# Antibody mutations against a Mycobacteriales NAD(P)H-binding protein

The target, an NAD(P)H-binding protein from Mycobacteriales (possibly one domain of it): MSTITIIGGHGKVALLAAPLLVEAGHTVRSVIRKEEQAADVEATGAQAVVADVEKLDEQGIAEVLAGSDAVVWSAGVGGGDDERTWALDRDAAIRTMDATRAAGIRRFIMVSFYGSRLVDGKFPGVEEGEGMYAYFNAKAQADDYLRIKSGLDWTVLGQS

The starting antibody Fv, numbered sequentially along each chain: VH: QVQLVQSGAEVKKPGASVKVSCKASGYVFINYIISWVRQAPGQGIEWMGWIRALRGRTNYAQKVQGRVTMTTDRSTSTAYMDLRSLRSDDTAVYYCARGSPIIDGNRIRPSYGGVWGQGTTVTVSS VL: DVVMTQSPLSLPVTLGQPASISCRSSQSLLDSDGDNELNWFQQRPGQSPRRLIYKASYRDSGVPDRFSGSGSGTDFTLKISRVEAEDVGFYYCMQTLQYPATFGGGTKVEIK

The two are predicted to dock like this:
């Protein structure tokens, strides 16, 4: 039995995953931005934690993660807002990885996109100025940090 | 099912202390915050403070600071509120309430939309 | 401390008729996200308080839609569109923007 904390706990993936994890005997904490999202989360059997990790420093995120055995990153902007995509999908994700390590938690699962990788510091096949550049590169950079620099026991899950 | 069950009514003399218990069941105790409020006869509700079991972090109302101690016992999933140097105006029904943690900057506060205990009547009289 | 003032203190109502309770705060309850940190609680006779409304206007799960909240800043209202017998009891507003959290003095709703 494990305590699993899902960042982005009101997202589509998280809402589908939470009841499966609860049925498997895990305690699930779903991190949500707004209290009004708590009812949807609690209907899955998860426990709500209200926090906007984009607005927290590493210490604040460590407080969100306290008592967890594993962390799942399932947050994202979903495109259309480049500045927020860099701030959330890359910067907050990396800050959360650092907070995970600082809290003594080893297990980190990243929900990302299929084929996420960097070649010469960039996600291949998309150039600066193209509409999806921020999305692909922010996630690929966060995934690269997770694999290489985070020091965590990681898994990266690709979605198409 | 989530429940908070409080200890029974107490009658105390001025100058004594009272320790009210709040036993939780149906959820993982350390994940939530327990808030304490009180309600004097014929009066409104007064916030006293809260404790988060995870690391024993507390926040007390200034009016009762120095006279109140809130603690938890993880092994029994029980929160306690100990109020010392009792006065007649401490006569009230004392409630515990469970709340989801809300983390805002480096500050923690409880939601107040969770389950409440049934109340504990404390009467302070000579 | 933020002072919360409720009116009226006592509200006798006829079954099936509307009821309205006012709550005023000594300072604005708008937070930096534009949300009003104002809650409404119901306390039926002999029972613990139960939250009805949060953020001034959002109903909690399981709260009948005859209850509604409105207002912003310093002035807030709880309305019951058609009072039922089970609505008898005390109603309290509560602010959660500033420590210490503070409650209004309460409004007793009773059937006349």
């Amino acid at each position: 039995m494990s305590t699993i904390t899902i960042i982005g706990g009101h997202g589509k993936v998280a809402l589908l995953a939470a009841p499966l994890l609860v049925e498997a005997g895990h305690t699930v904490r779903s991190v949500i931005r707004k209290e009004e999202q708590a009812a949807d989360v609690e209907a899955t059997g998860a426990q709500a934690v209200v926090a906007d990790v984009e607005k927290l420093d590493e210490q604040g995120i460590a407080e969100v993660l306290a008592g967890s055995d594993a962390v799942v990153w399932s947050a994202g902007v979903g495109g259309g807002d480049d500045e927020r995509t860099w701030a959330l999908d890359r910067d907050a994700a990396i800050r959360t990885m650092d907070a995970t390590r600082a809290a003594g938690i080893r297990r980190f699962i990243m929900v990302s996109f299929y084929g996420s990788r960097l070649v010469d510091g960039k996600f291949p096949g998309v150039e600066e100025g193209e509409g999806m550049y921020a999305y692909f590169n922010a996630k690929a950079q966060a995934d690269d940090y997770l694999r290489i620099k985070s020091g965590l026991d990681w898994t990266v899950l690709g979605q198409s | 099912q989530v429940q908070l069950v409080q200890s029974g009514a107490e009658v105390k003399k001025p100058g004594a202390s009272v320790k009210v218990s709040c036993k939780a069941s149906g959820y993982v105790f350390i994940n939530y915050i327990i808030s304490w409020v009180r309600q004097a006869p014929g009066q409104g509700i007064e916030w006293m403070g809260w404790i988060r079991a995870l690391r024993g972090r507390t926040n007390y109302a200034q009016k009762v600071q120095g006279r109140v101690t809130m603690t938890t016992d993880r092994s029994t999933s029980t929160a306690y509120m100990d109020l010392r140097s009792l006065r007649s105006d401490d006569t009230a029904v004392y409630y515990c309430a469970r709340g989801s943690p809300i983390i805002d900057g480096n500050r923690i506060r409880p939601s107040y939309g969770g389950v409440w205990g049934q109340g504990t009547t404390v009467t302070v009289s000579s | 401390d933020v002072v919360m003032t409720q009116s009226p203190l006592s509200l006798p109502v006829t079954l099936g008729q509307p009821a309205s309770i006012s709550c005023r705060s000594s300072q604005s309850l708008l937070d930096s996200d534009g949300d009003n940190e104002l809650n409404w609680f119901q306390q039926r006779p002999g029972q613990s308080p139960r939250r009805l409304i949060y953020k001034a206007s959002y109903r909690d799960s399981g709260v009948p839609d005859r209850f509604s909240g409105s207002g912003s800043g310093t002035d807030f209202t709880l309305k019951i569109s058609r009072v039922e017998a089970e609505d008898v009891g005390f109603y309290y507003c509560m602010q959660t923007l500033q420590y210490p959290a503070t409650f209004g003095g309460g409004t007793k709703v009773e059937i006349k």

All structures and binding outcomes here were computed, and none was measured.

## CDR-H1 and the target's strands

Introducing heavy-chain p.Val28Leu and p.Tyr32Arg into the starting design lowered its predicted affinity. Arg32 kept tyrosine's packing on target Gln47 and added a salt bridge to target Glu42, but Leu28 lost valine's contact with target Thr27. Hydrogen bonds from heavy-chain Asn31 and Ser111 also disappeared. The starting design remained the best design so far, the base and benchmark for each new variant.

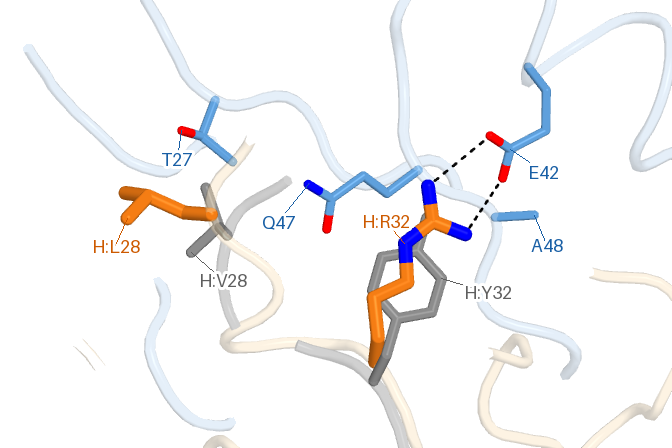
Heavy-chain p.Val28Leu and p.Tyr32Arg near target Thr27, Glu42 and Gln47, with old side chains gray, new ones orange and target residues blue. Only one of the repeated predictions is pictured each time, with dashes for its possible hydrogen bonds; the text goes by what most predictions agree on, which may be fewer bonds.

With heavy-chain p.Asn31Phe, the modelled hold on the target became tighter. Asparagine had hydrogen-bonded to target Arg29 and Gln47, whereas phenylalanine lay across target Thr3, Thr27, Arg29 and Gly67. Covering this surface with a flat, nonpolar ring was probably worth more than exposed hydrogen bonds, which compete with water. The mutation was carried forward.

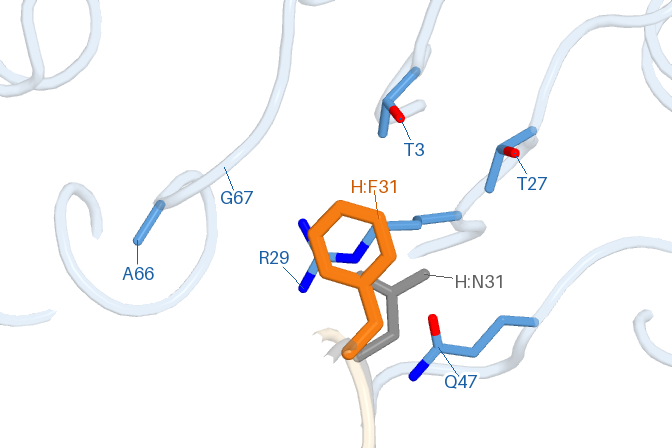
Heavy-chain p.Asn31Phe among target Thr3, Thr27, Arg29 and Gly67.

## CDR-H3

The binder next received heavy-chain p.Asn106His and p.Ser111Thr, and predicted binding was enhanced. Asn106 had only grazed the target in the preceding model, while histidine hydrogen-bonded to target Asp57. Thr111 packed against target Glu35, to which serine had hydrogen-bonded. Either could have supplied the gain, and both were kept.

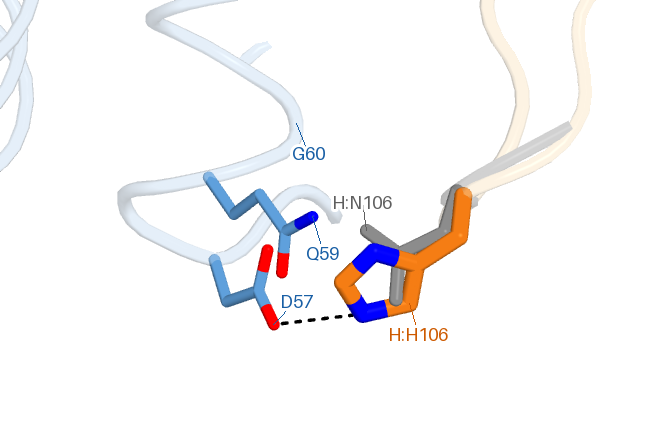
Heavy-chain p.Asn106His beside target Asp57, Gln59 and Gly60.

Introducing heavy-chain p.Pro101Trp sharply lowered predicted affinity. Proline had rested on target Val49 and formed a backbone-to-backbone hydrogen bond with target Val50. With tryptophan, the complex could not be modelled reliably, perhaps because the bulky ring kept the backbones apart. Proline stayed.

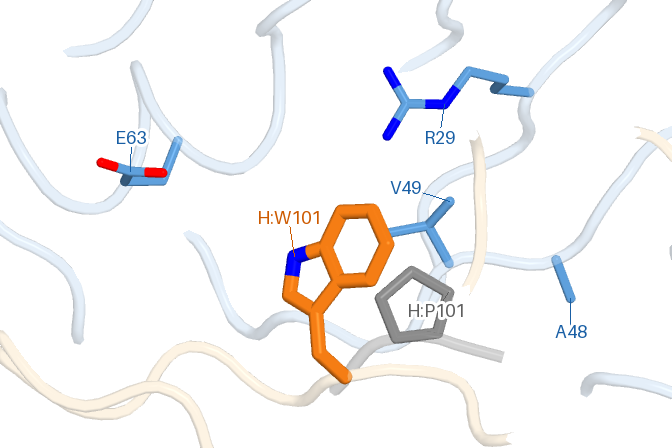
Heavy-chain p.Pro101Trp with target Arg29, Ala48, Val49 and Glu63.

Heavy-chain p.Pro101Ile left the modelled hold neither tighter nor looser. Isoleucine lost the packing on target Val49 but preserved the backbone bond to target Val50, suggesting that this pairing mattered more than proline's ring. It was not adopted.

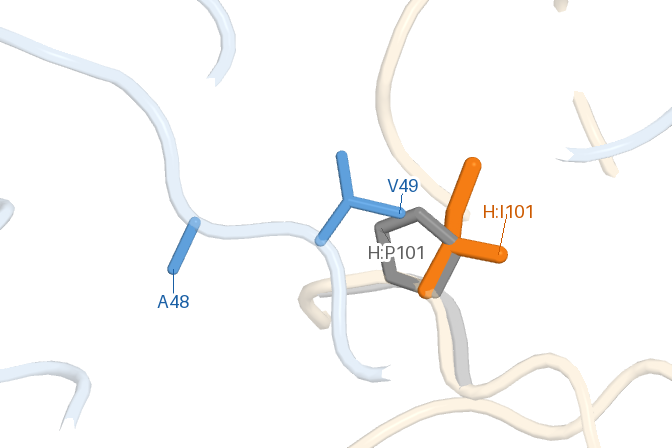
Heavy-chain p.Pro101Ile beside target Ala48 and Val49.

After heavy-chain p.Ser100His, predicted binding was impaired. Serine had scarcely reached target Glu42 and Ala48, whereas histidine packed against and hydrogen-bonded to both. These added contacts did not explain the decline, and serine was retained.

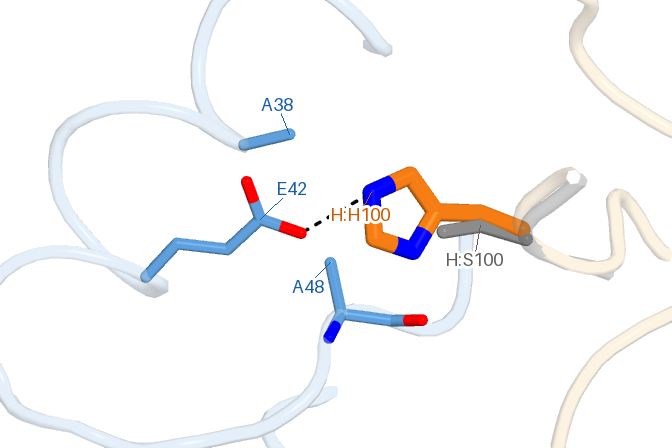
Heavy-chain p.Ser100His near target Ala38, Glu42 and Ala48.

## Charged patches and the interface rim

Introducing heavy-chain p.Val28Thr and p.Arg52Tyr raised predicted affinity. Threonine, similar in shape to valine, turned a marginal contact with target Gln47 into a hydrogen bond. Arg52 had formed a salt bridge with target Glu63 but also sat close to the positive target Arg29, which neutral tyrosine merely brushed. Relief of that repulsion, the new bond or both may have helped. The pair entered the best design so far.

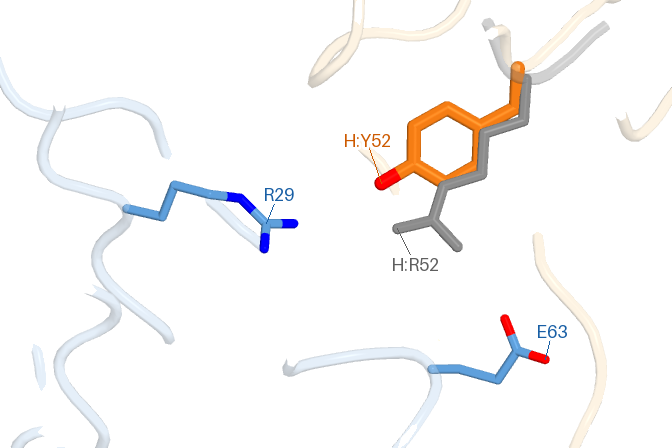
Heavy-chain p.Arg52Tyr with target Arg29 and Glu63.

Heavy-chain p.Ser100Lys with light-chain p.Asp33Ser made little difference to the modelled hold. Lysine reached further than serine, packing on target Ala38 and Ala48 and forming a salt bridge with target Glu42. Meanwhile, Ser33 gave up aspartate's salt bridge to target Lys55. Gain and loss may have cancelled, and neither mutation was kept.

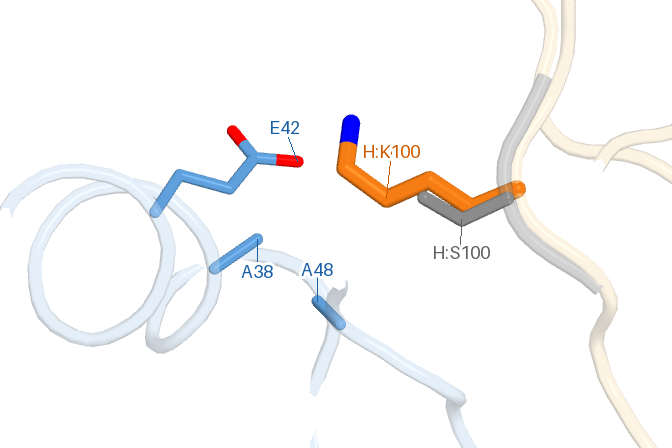
Heavy-chain p.Ser100Lys near target Ala38, Glu42 and Ala48.

The binder was then changed by heavy-chain p.Tyr52Met and light-chain p.Ser61Phe, and predicted binding weakened. Methionine lost even tyrosine's faint contact with target Arg29. Phe61 packed on target Ala39, which serine had hardly touched, but light-chain Tyr58 lost its hydrogen bond to target Glu36. The mutations' effects could not be separated, and both were dropped.

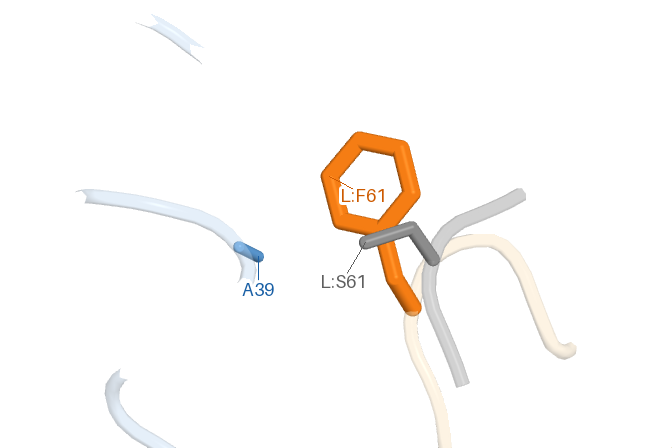
Light-chain p.Ser61Phe beside target Ala39.

Introducing heavy-chain p.Phe31Asp and p.Gly105Gln greatly lowered predicted affinity. Aspartate formed a salt bridge with target Arg29 but abandoned the ring's contacts with target Thr3, Thr27 and Gly67. Gln105 hydrogen-bonded to target Asp57, which glycine had not reached, while heavy-chain His106 lost its own bond there. The new polar contacts apparently could not replace what was lost, and the variant was discarded.

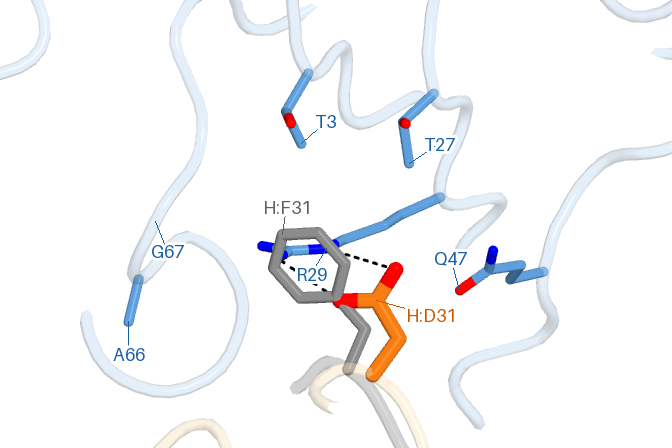
Heavy-chain p.Phe31Asp with target Thr3, Thr27, Arg29, Gln47 and Gly67.

With light-chain p.Tyr58His, the modelled hold was about the same. Histidine reproduced tyrosine's packing and hydrogen bond at target Glu36, so either polar ring seemed to serve. Tyrosine remained.

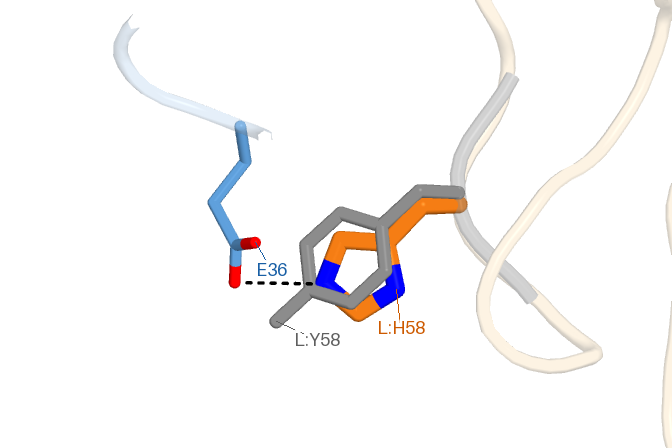
Light-chain p.Tyr58His beside target Glu36.

Heavy-chain p.Phe31Gln and light-chain p.Ser61Arg together impaired predicted binding. Gln31 hydrogen-bonded to target Arg29, much as the original asparagine had, but left phenylalanine's wider patch uncovered. Arg61, like serine, only skimmed target Ala39. Lost ring packing was a plausible cause, though not an isolated one, and neither mutation was adopted.

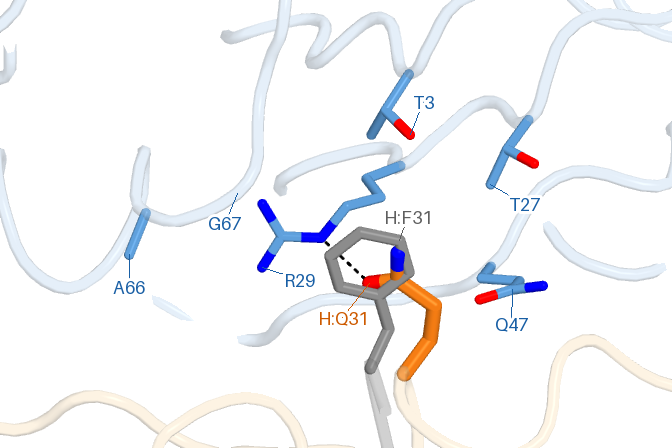
Heavy-chain p.Phe31Gln with target Thr3, Thr27, Arg29, Gln47 and Gly67.

## The heavy chain along target Gln47 to Asp57

Introducing heavy-chain p.Thr28Leu and p.Pro101Ile lowered predicted affinity. Ile101 kept proline's contacts with target Val49 and Val50. Leu28 exchanged threonine's hydrogen bond to target Gln47 for packing on target Thr27, a contact that heavy-chain Phe31 then lost. Since Ile101 alone had been neutral earlier, leucine was the likelier cause, perhaps by displacing the ring. The pair was set aside.

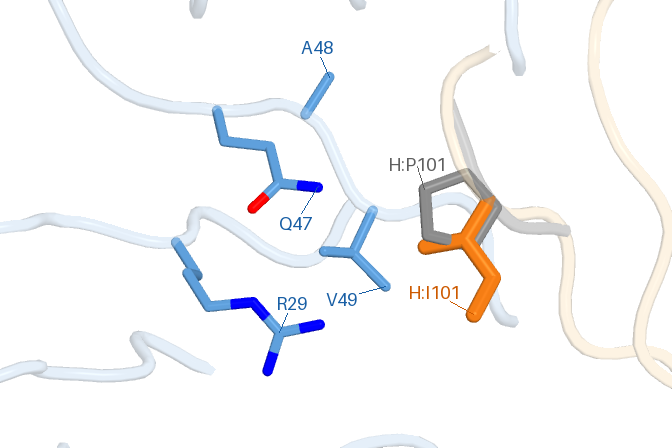
Heavy-chain p.Pro101Ile, from the variant with p.Thr28Leu, near target Gln47, Ala48 and Val49.

Heavy-chain p.Pro101Ile with p.His106Gly left the modelled hold essentially unchanged. Ile101 again matched proline's contacts, while glycine gave up histidine's hydrogen bond to target Asp57. The bond from heavy-chain Thr28 to target Gln47 also vanished, but heavy-chain Phe31 and Ser100 gained hydrogen bonds that may have compensated. The best design so far stood.

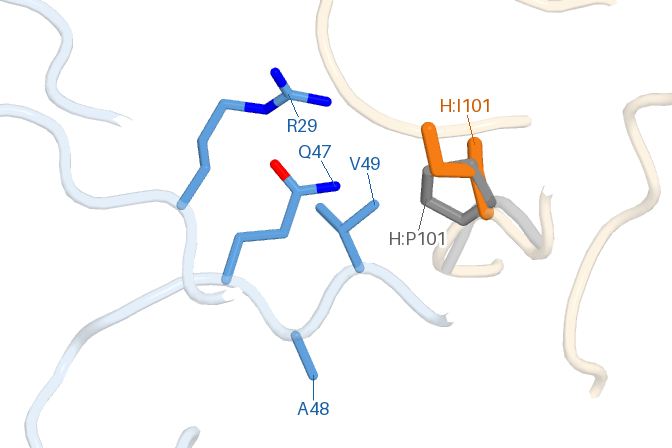
Heavy-chain p.Pro101Ile, from the variant with p.His106Gly, near target Gln47, Ala48 and Val49.

## The whole interface

The best design overall carried heavy-chain p.Val28Thr, p.Asn31Phe, p.Arg52Tyr, p.Asn106His and p.Ser111Thr. It was predicted to bind far better than the start, with a confidently modelled interface.

Its sequence: VH: QVQLVQSGAEVKKPGASVKVSCKASGYTFIFYIISWVRQAPGQGIEWMGWIYALRGRTNYAQKVQGRVTMTTDRSTSTAYMDLRSLRSDDTAVYYCARGSPIIDGHRIRPTYGGVWGQGTTVTVSS VL: DVVMTQSPLSLPVTLGQPASISCRSSQSLLDSDGDNELNWFQQRPGQSPRRLIYKASYRDSGVPDRFSGSGSGTDFTLKISRVEAEDVGFYYCMQTLQYPATFGGGTKVEIK

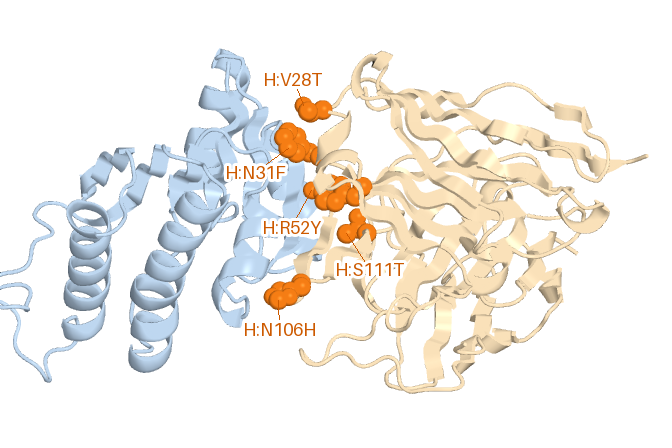
The final complex, with the target pale blue, the binder pale orange and side chains that differ from the start as orange spheres.

The predictions favored a core in which heavy-chain Pro101 and Ile103 paired with the backbone of target Val50, Ile102 and Ile103 supplied nonpolar packing, and an aromatic ring at heavy-chain 31 covered target Thr3, Thr27, Arg29 and Gly67. Heavy-chain 101 accepted proline or isoleucine. With less certain individual credit, the heavy chain did well with a small polar residue at 28, neutral tyrosine at 52, threonine at 111 and histidine at 106, although that histidine appeared replaceable.

Around this core, the favored design matched the target's charges. Heavy-chain Arg55 and Arg57 met target Glu63, light-chain Asp33 and Asp35 met target Lys55 and Lys34, and light-chain Arg51 and Lys55 met target Glu35 and Glu36. A polar ring at light-chain 58 also suited target Glu36.

The predictions argued against tryptophan at heavy-chain 101 and histidine at heavy-chain 100. From paired mutations, they also cautioned against leucine at heavy-chain 28, large residues at light-chain 61, and trading the heavy-chain Phe31 ring for a polar or charged side chain.